Fitting a nanobody to an exposed strand and an acidic patch on archease

An exposed beta strand offers backbone groups that a binder can pair with, but water already satisfies them well. Nearby carboxylates are also costly to strip of water unless a suitable partner takes its place. This site on eukaryotic archease posed both problems, with a strand lying beside an acidic helix and a loop, and nonpolar side chains scattered among them.

The target sequence: MFIGGDTLEEAFEQVAMSMFGYMTEIDKVDILMSQDIEADGHDMLSLLFHFLDEFLYVFSAEPYFIAKKVKILSFDRENFKIKARGYGEIFDLDKHPQGTEVKAITYSNMQVHENEDKCELFVIIDI

The starting nanobody: QVQLQESGGGLVQPGGSLRLSCAASGTIISDNNMGWYRQAPGKERELVASIYRRGRTLYAESVEGRFTISRDNVKNTLYLQMNSLKPEDTAMYYCRDLTDKSWGQGTQVTVSS

Here is the predicted structure of the unmutated complex.
């Protein structure tokens, strides 16, 4: 996955939503529930990894939450900590087309590029 | 054998509060994903809130900001604090161990003037 944004927070939000786009048709997901997640790392790459992995976890464990929209509530860049909220619903095969299985987030070629006007993320997911 | 026993339901006026409890035995709720469901007459059972073993929470939009799911790991008890209750919250409320796929017997909540 390659994702851009105006800020690092926006780029993180967009890459999470891009990951869910592999799993199902996002247009069929309604905003009926909200899911809180927290992630921490020891550097920016590990923070990105754990951030995506937390959303993968809530989708993969009952009750199987899938997000249509992700909002970062706090982004502690000094301590590499995120609090975020996903907005969506419980995944339901009768409503949501099954897309590609995302098996894992990988560190392979993972990149975070931040400059004055633009942030870019490169993430390889194991499908 | 997992056993879940709900309590704390009752009749309450609109705007009132209740705290539901779910005492668990035969399982350690801090190791499991836990949830509260409700079923109003003539409707399907719906998820209201859940708490994952890592402590993350999930809420239905209709209760977000009004209900709080929590647990006491020492008492092995799941809670639902229900504030600003509305008539549409009237339902049988069920505790569920999502990991073991177990249900409680339910406790009735009735919100009526």
């Amino acid at each position: 996955m390659f994702i851009g944004g105006d800020t690092l927070e926006e780029a993180f939000e967009q890459v999470a939503m891009s990951m869910f786009g592999y799993m199902t048709e996002i247009d069929k997901v309604d905003i009926l529930m909200s899911q809180d997640i927290e992630a921490d790392g020891h550097d920016m790459l590990s923070l990105l990894f754990h951030f995506l992995d937390e959303f993968l976890y809530v989708f993969s464990a009952e009750p199987y939450f899938i997000a249509k929209k992700v909002k970062i509530l706090s982004f502690d860049r000094e301590n590499f900590k995120i609090k975020a909220r996903g907005y969506g619903e419980i995944f339901d095969l009768d409503k949501h087309p099954q897309g590609t299985e995302v098996k894992a987030i990988t560190y392979s070629n993972m990149q975070v590029h931040e400059n004055e006007d633009k942030c870019e993320l490169f993430v390889i997911i194991d499908i | 054998q997992v056993q879940l026993q709900e309590s704390g339901g009752g009749l309450v006026q609109p705007g009132g509060s209740l705290r539901l409890s779910c005492a668990a035995s035969g399982t350690i709720i801090s190791d499991n994903n836990m949830g509260w469901y409700r079923q109003a007459p003539g409707k399907e059972r719906e998820l209201v809130a859940s708490i994952y073993r890592r402590g993350r929470t999930l809420y239905a939009e209709s209760v977000e900001g009004r209900f709080t799911i929590s647990r006491d790991n020492v008492k092995n008890t799941l809670y639902l604090q229900m504030n600003s209750l509305k008539p549409e919250d009237t339902a049988m409320y069920y505790c569920r161990d999502l990991t073991d796929k177990s249900w409680g017997q339910g406790t009735q909540v009735t919100v009526s003037s």

The structures and binding effects described here all came from computation, and none was measured. Residues are numbered sequentially along each chain, without an antibody numbering scheme.

In the starting model, binder T57, Y59 and E61 made backbone hydrogen bonds along the target's L32 to D36 stretch. Binder L47, Y52 and L58 covered a surface that included target M33, V58, P63 and F65. Binder R54 and R56 paired with target E54, while binder N33 and R96 met the target loop at E62. This design was the first baseline, the best so far against which each round was judged.

Round 1 tried N33D in CDR1, and the model indicated that if it went ahead, the baseline would be by far the better binder. The asparagine had hydrogen bonded to the backbone of target E62, whereas the variant could not be placed reliably on the target. Aspartate has a similar shape but cannot donate a hydrogen bond, and its negative charge was probably unwelcome beside a glutamate.

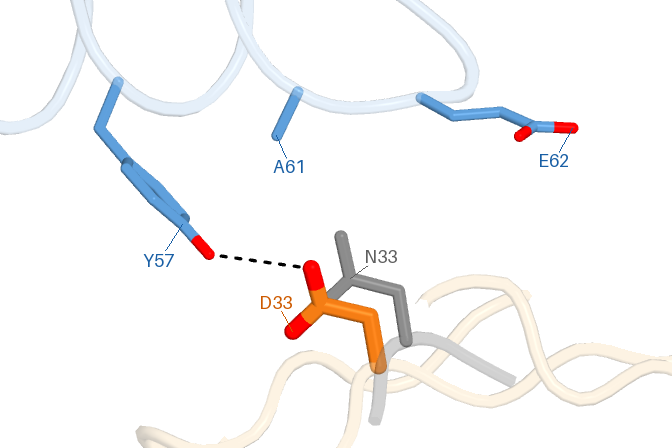
N33D near target Y57, A61 and E62, with the old side chain in gray, the new one in orange and target residues in blue. Only one of the repeated predictions is pictured each time, with dashes for its possible hydrogen bonds; some don't hold up in repeat predictions, and the text doesn't count them.

Round 2 put N33H, R54I and Y59Q on the binder: predicted binding was far down on the baseline. These positions had supplied the bond to target E62, a salt bridge to target E54 and backbone pairing with target S34, respectively. No dependable bound structure emerged, so the damage could not be traced to one replacement.

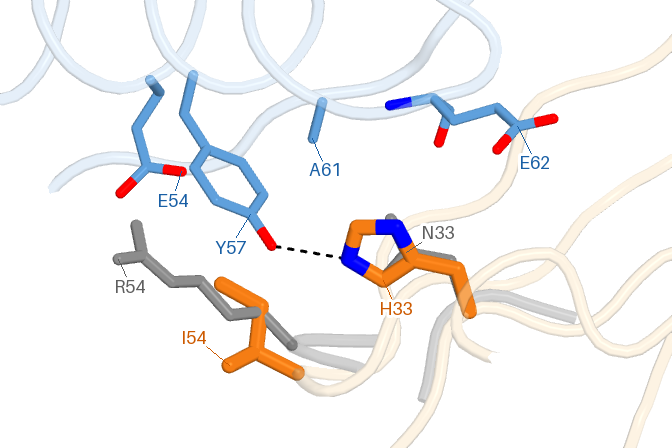
N33H and R54I with target E54, Y57, A61 and E62.

With Y52F, L58M and R96I in round 3, the modelled complex weakened. Binder F52 extended its contacts to target A61 and E62, and M58 traded target S34 for P63 and I90. Isoleucine at CDR3 position 96, however, gave up the arginine's salt bridge to target E62. That loss may have outweighed the added packing, though it was not tested separately.

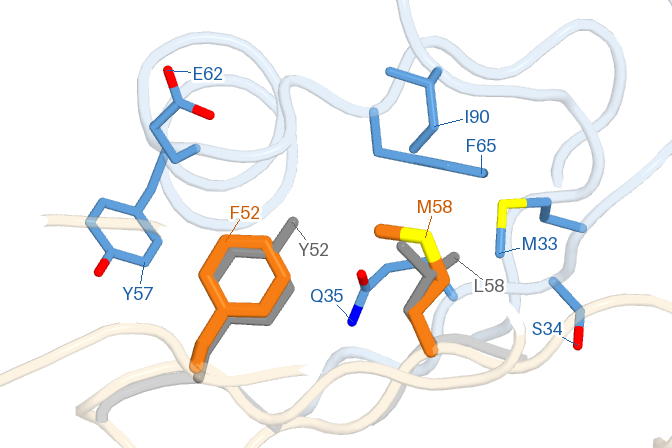
Y52F and L58M among target M33, S34, Q35, Y57, E62, F65 and I90.

Round 4 made the single replacement R56M in CDR2, which was predicted to outperform the baseline. The arginine had rested against target D36 and formed a salt bridge with target E54. Methionine instead settled against target I37, Y57 and V58. A flexible nonpolar chain apparently gained more from this greasy patch than arginine had from the charge, perhaps because binder R54 already served that glutamate. M56 was carried forward.

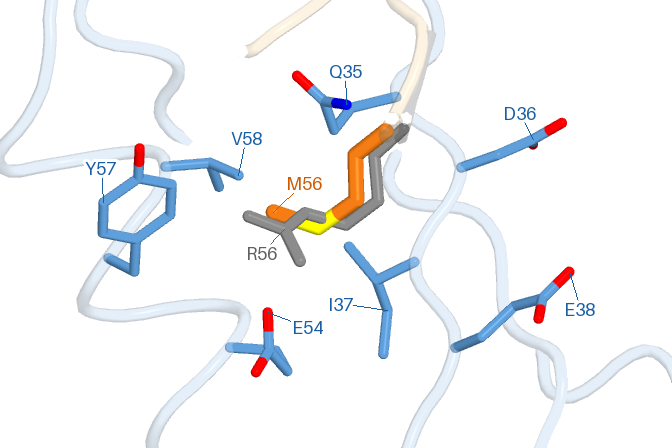
R56M with target Q35, D36, I37, E38, E54, Y57 and V58.

Round 5 brought N33D, L58R and R96Y: computed binding fell sharply against the new baseline, and the variant found no convincing placement. Binder L58 had lain against target M33, Q35 and F65, a poor setting for a charge, while R96 only grazed target E62 in this baseline. Since N33D had been so damaging alone, the result said little about the other two.

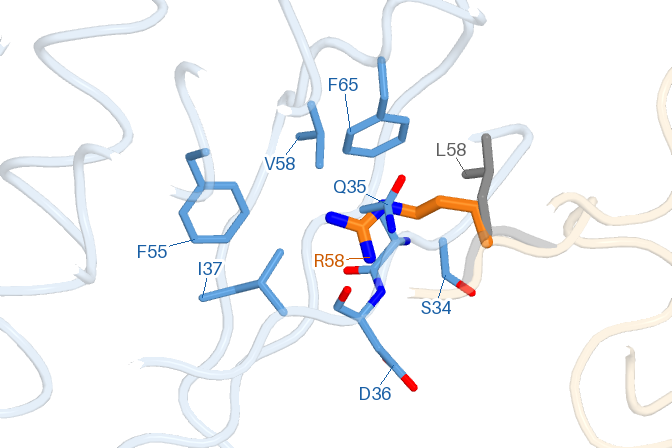
L58R, with the variant laid onto the earlier design's pose, near target S34, Q35, D36, I37, F55, V58 and F65.

Owing to I29V, Y59L and L98A together, the predicted complex strengthened in round 6. Binder position 29 made no lasting target contact either way, L59 kept the backbone bond to target S34, and A98 still touched target E62. Binder S50 came against target P63, while hydrogen bonds from binder N33 and Y52 disappeared. These shifts did not clearly explain the gain, and all three replacements entered the baseline as a set.

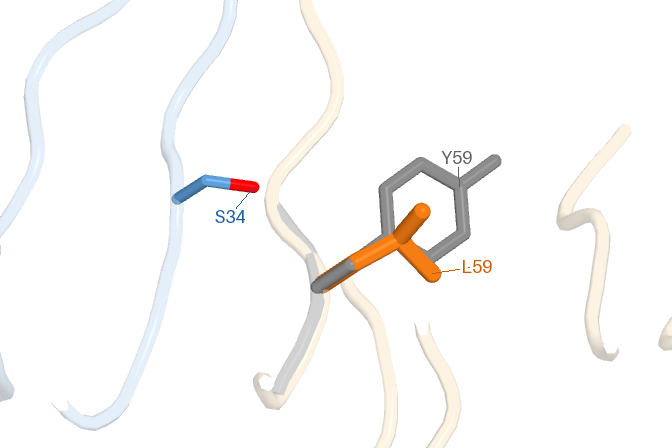
Y59L beside target S34.

Round 7 paired S50G with R96K, and had they been adopted, binding would have been expected to fall below the baseline. Glycine removed the CDR2 serine's contact with target P63, while lysine kept the salt bridge to target E62. Binder N33 and Y52 picked up hydrogen bonds to the target backbone, evidently without making up the difference.

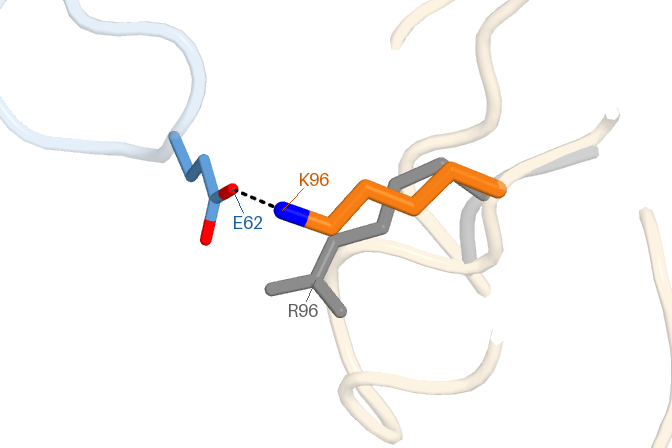
R96K beside target E62.

Round 8 placed Y52W on the binder: predicted binding went down. Tryptophan retained the tyrosine's contacts with target Y57, V58 and P63, reached target F65 and hydrogen bonded to the backbone of target A61 and E62. Yet binder T57 lost its backbone bond to target Q35. The bigger ring may have won its contacts at the expense of the strand pairing.

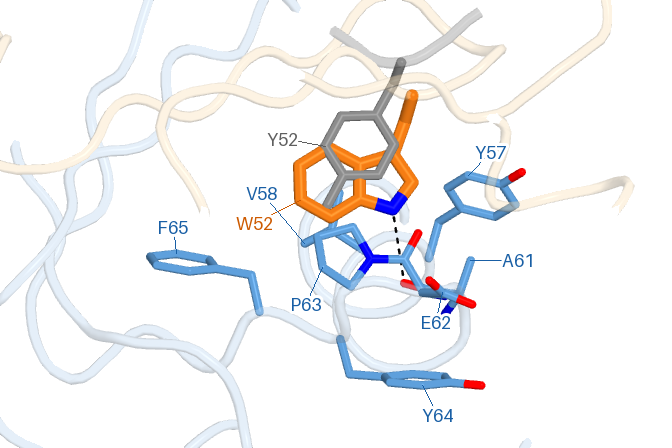
Y52W among target Y57, V58, A61, E62, P63, Y64 and F65.

With R96K alone in round 9, the computed complex weakened. The salt bridge to target E62 survived, and binder N33 and Y52 again gained backbone partners, so the contacts offered no obvious cause. Arginine's broad, flat guanidinium group may engage this carboxylate better than lysine's compact amine. This replacement could also have accounted for round 7, leaving the effect of S50G unresolved.

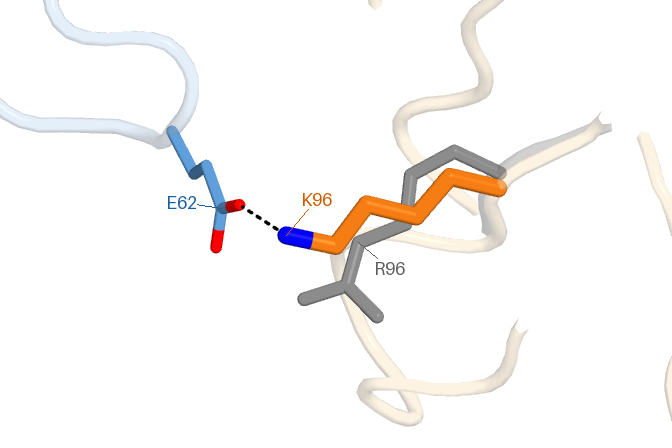
R96K on its own, next to target E62.

Round 10 tried R54Y and L59Y, which were predicted to roughly match the baseline. Binder Y54 lost the salt bridge to target E54 and found no steady substitute, while Y59 kept the backbone bond to target S34. Hydrogen bonds from binder N33 and Y52 returned. The salt bridge thus seemed dispensable in this setting, unless other changes offset its loss. The baseline stayed as it was.

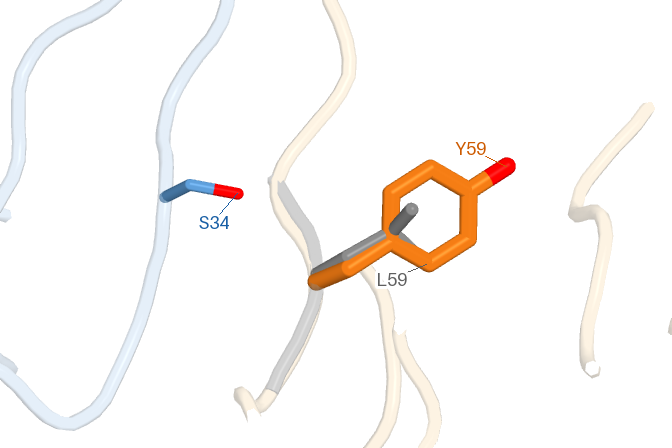
L59Y beside target S34.

Round 11 combined Y52W, R54K and L59E: modelled binding dropped far below the baseline. Binder W52 again made extensive contacts, and K54 preserved the salt bridge to target E54. But E59 lost the bond to target S34 and merely brushed target M33, while binder T57 and E61 lost their backbone pairing with target D36 and L32. This unzipping of the strand plausibly explained the large drop, whichever replacements caused it.

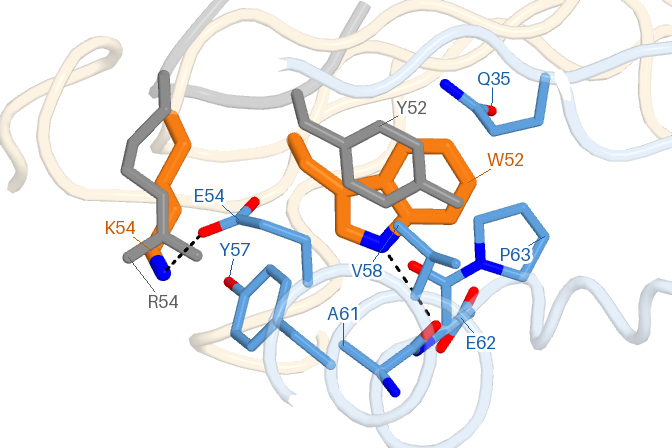
Y52W and R54K with target Q35, E54, Y57, V58, A61, E62 and P63.

Through S30A and Y52G in round 12, the predicted complex strengthened. Binder position 30 stayed clear of the target, and glycine abandoned the tyrosine's packing against target Y57, V58 and P63. Meanwhile binder R53 formed salt bridges with target D53 and E54, and binder N33 regained its bond to the backbone of target E62. Removing the ring may have let CDR2 settle against the acidic helix, which would fit the poorer showing of tryptophan, although S30A could have contributed. Both replacements joined the baseline.

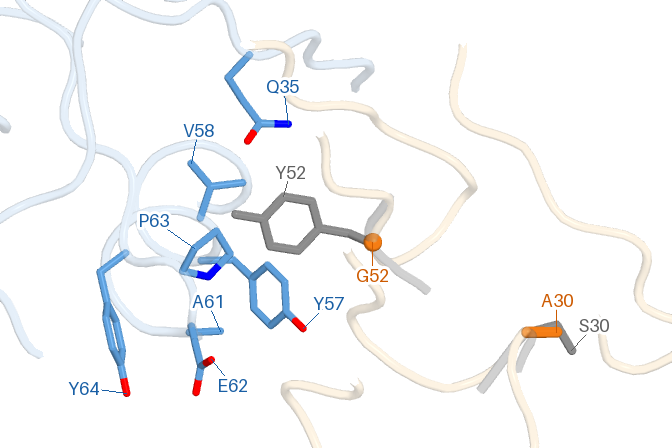
Y52G and S30A with target Q35, Y57, V58, A61, E62, P63 and Y64.

Round 13 tested L59Y and A98E, and the model suggested that if they went ahead, the baseline would remain the better binder. Position 59 kept its strand pairing, but binder E98 put a negative charge close to target E62, where alanine had made a neutral contact. Repulsion was a likely cost, and binder M56 also slipped off target E38.

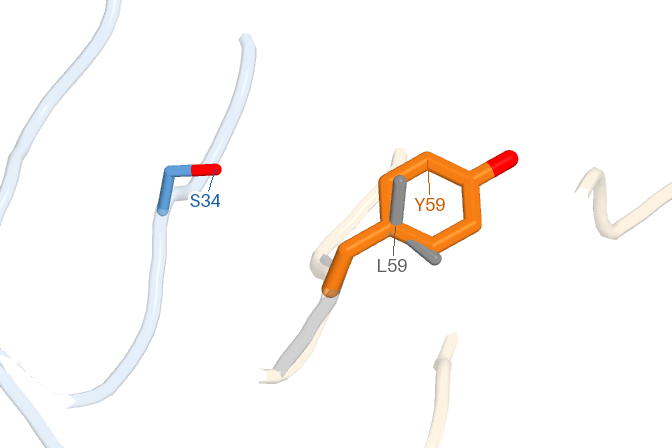
L59Y next to target S34.

Round 14 put R54E and R96K on the binder: expected binding was lower than the baseline's. Binder R54 had been bonding to the backbone of target E38 as well as pairing with target E54, and glutamate exchanged these attractions for a like charge. K96 still paired with target E62. The charge reversal looked unfavorable, but R96K had already been costly alone, so their shares were unclear.

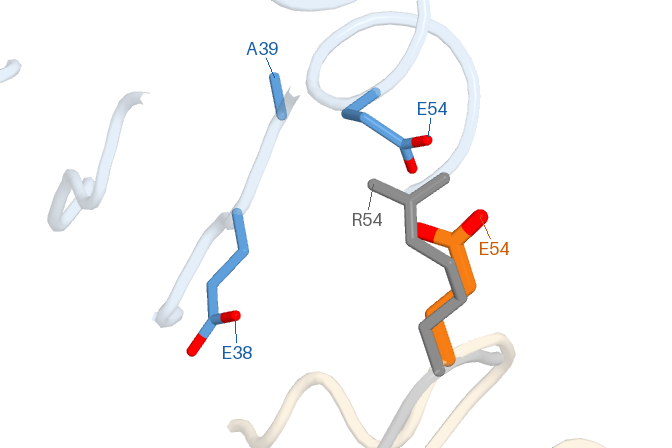
R54E near target E38, A39 and E54.

With M56S, L59Y and A98I in round 15, the modelled complex weakened. Serine at binder position 56 touched target I37 but no longer E38, and binder R53 lost its salt bridges to the helix. Positions 59 and 98 kept their partners. A short polar side chain probably covered this patch less well than methionine, though the other replacements clouded the comparison.

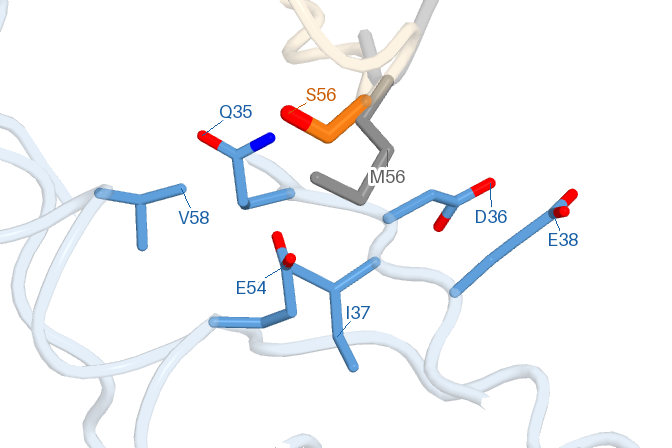
M56S with target Q35, D36, I37, E38, E54 and V58.

Round 16 tried N33D, R54S and A98T, which were predicted to leave the baseline far ahead. Binder D33 held on to a hydrogen bond with target Y57 but lost the one to the backbone of target E62, as expected of a side chain that can only accept. Binder S54 made no stable contact, and R53 let go of target D53, while T98 still touched E62. The result agreed with the earlier cost of N33D alone.

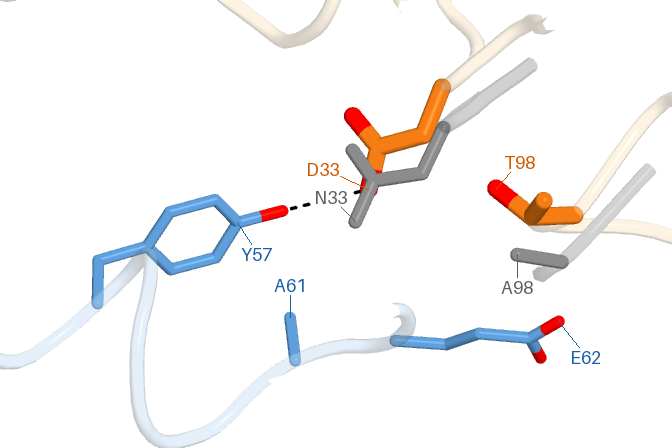
N33D and A98T near target Y57, A61 and E62.

Round 17 made the replacements L59Y and A98I: computed binding was down on the baseline. Both positions kept their contacts, with target S34 and E62 respectively, but binder N33, R53 and M56 lost their links to target Y57, D53 and E38. The added bulk may have nudged the whole binder. It also meant that the drop in round 15 could not be pinned on M56S.

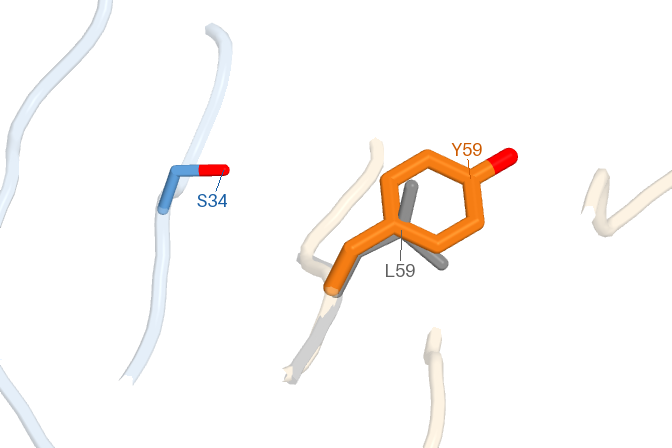
L59Y alongside target S34.

Owing to T57N and R96N in round 18, the predicted complex weakened greatly. Binder N57 preserved the backbone bonds to target Q35 and D36, but N96 lost touch with target E62, and binder R53 lost target D53. The missing charge at position 96 was the likelier cause, given that even lysine had fallen short, though asparagine also favors strands less than threonine does.

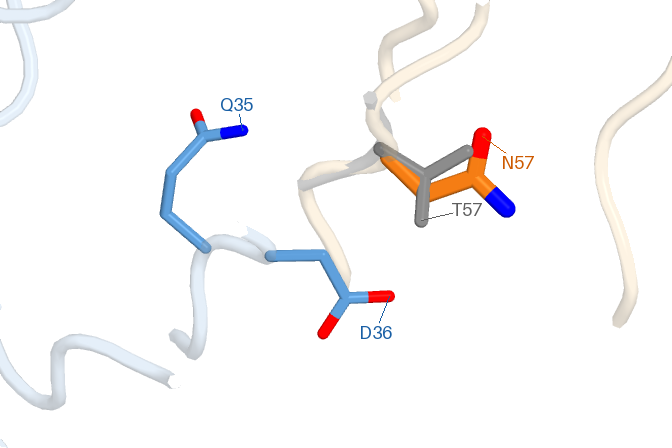
T57N beside target Q35 and D36.

The best design overall was the one from round 12, carrying I29V, S30A, Y52G, R56M, Y59L and L98A. It had a confidently modelled interface and was predicted to bind far better than the starting nanobody.

Its sequence: QVQLQESGGGLVQPGGSLRLSCAASGTIVADNNMGWYRQAPGKERELVASIGRRGMTLLAESVEGRFTISRDNVKNTLYLQMNSLKPEDTAMYYCRDATDKSWGQGTQVTVSS

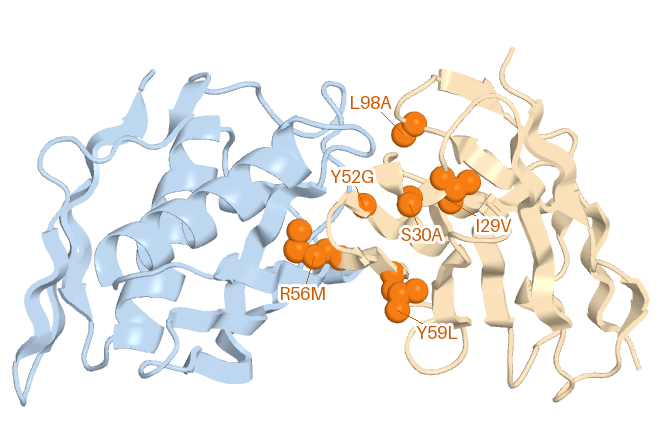
The whole final complex, with the target in pale blue, the binder in pale orange and side chains that differ from the start as orange spheres.

For this target, the predictions favored intact backbone pairing between binder positions 57, 59 and 61 and the target's L32 to D36 stretch. Nonpolar side chains lay alongside it, with binder L47 and L58 covering target M33, P63 and F65 between them, and binder M56 against target I37. Around target E62, the models preferred a neutral hydrogen bond donor, asparagine, at binder position 33 and arginine at 96, joined in the best design by K101. Binder R53 and R54 met the acidic helix, although R54 had appeared replaceable in an earlier baseline.

The predictions also leaned toward glycine at binder position 52, leucine at 59 and alanine at 98, with the caution that each arrived alongside other replacements. They argued against aspartate at 33, tryptophan at 52 and lysine at 96, and less directly against acidic side chains at 54, 59 and 98, or any added bulk that disturbed the strand pairing.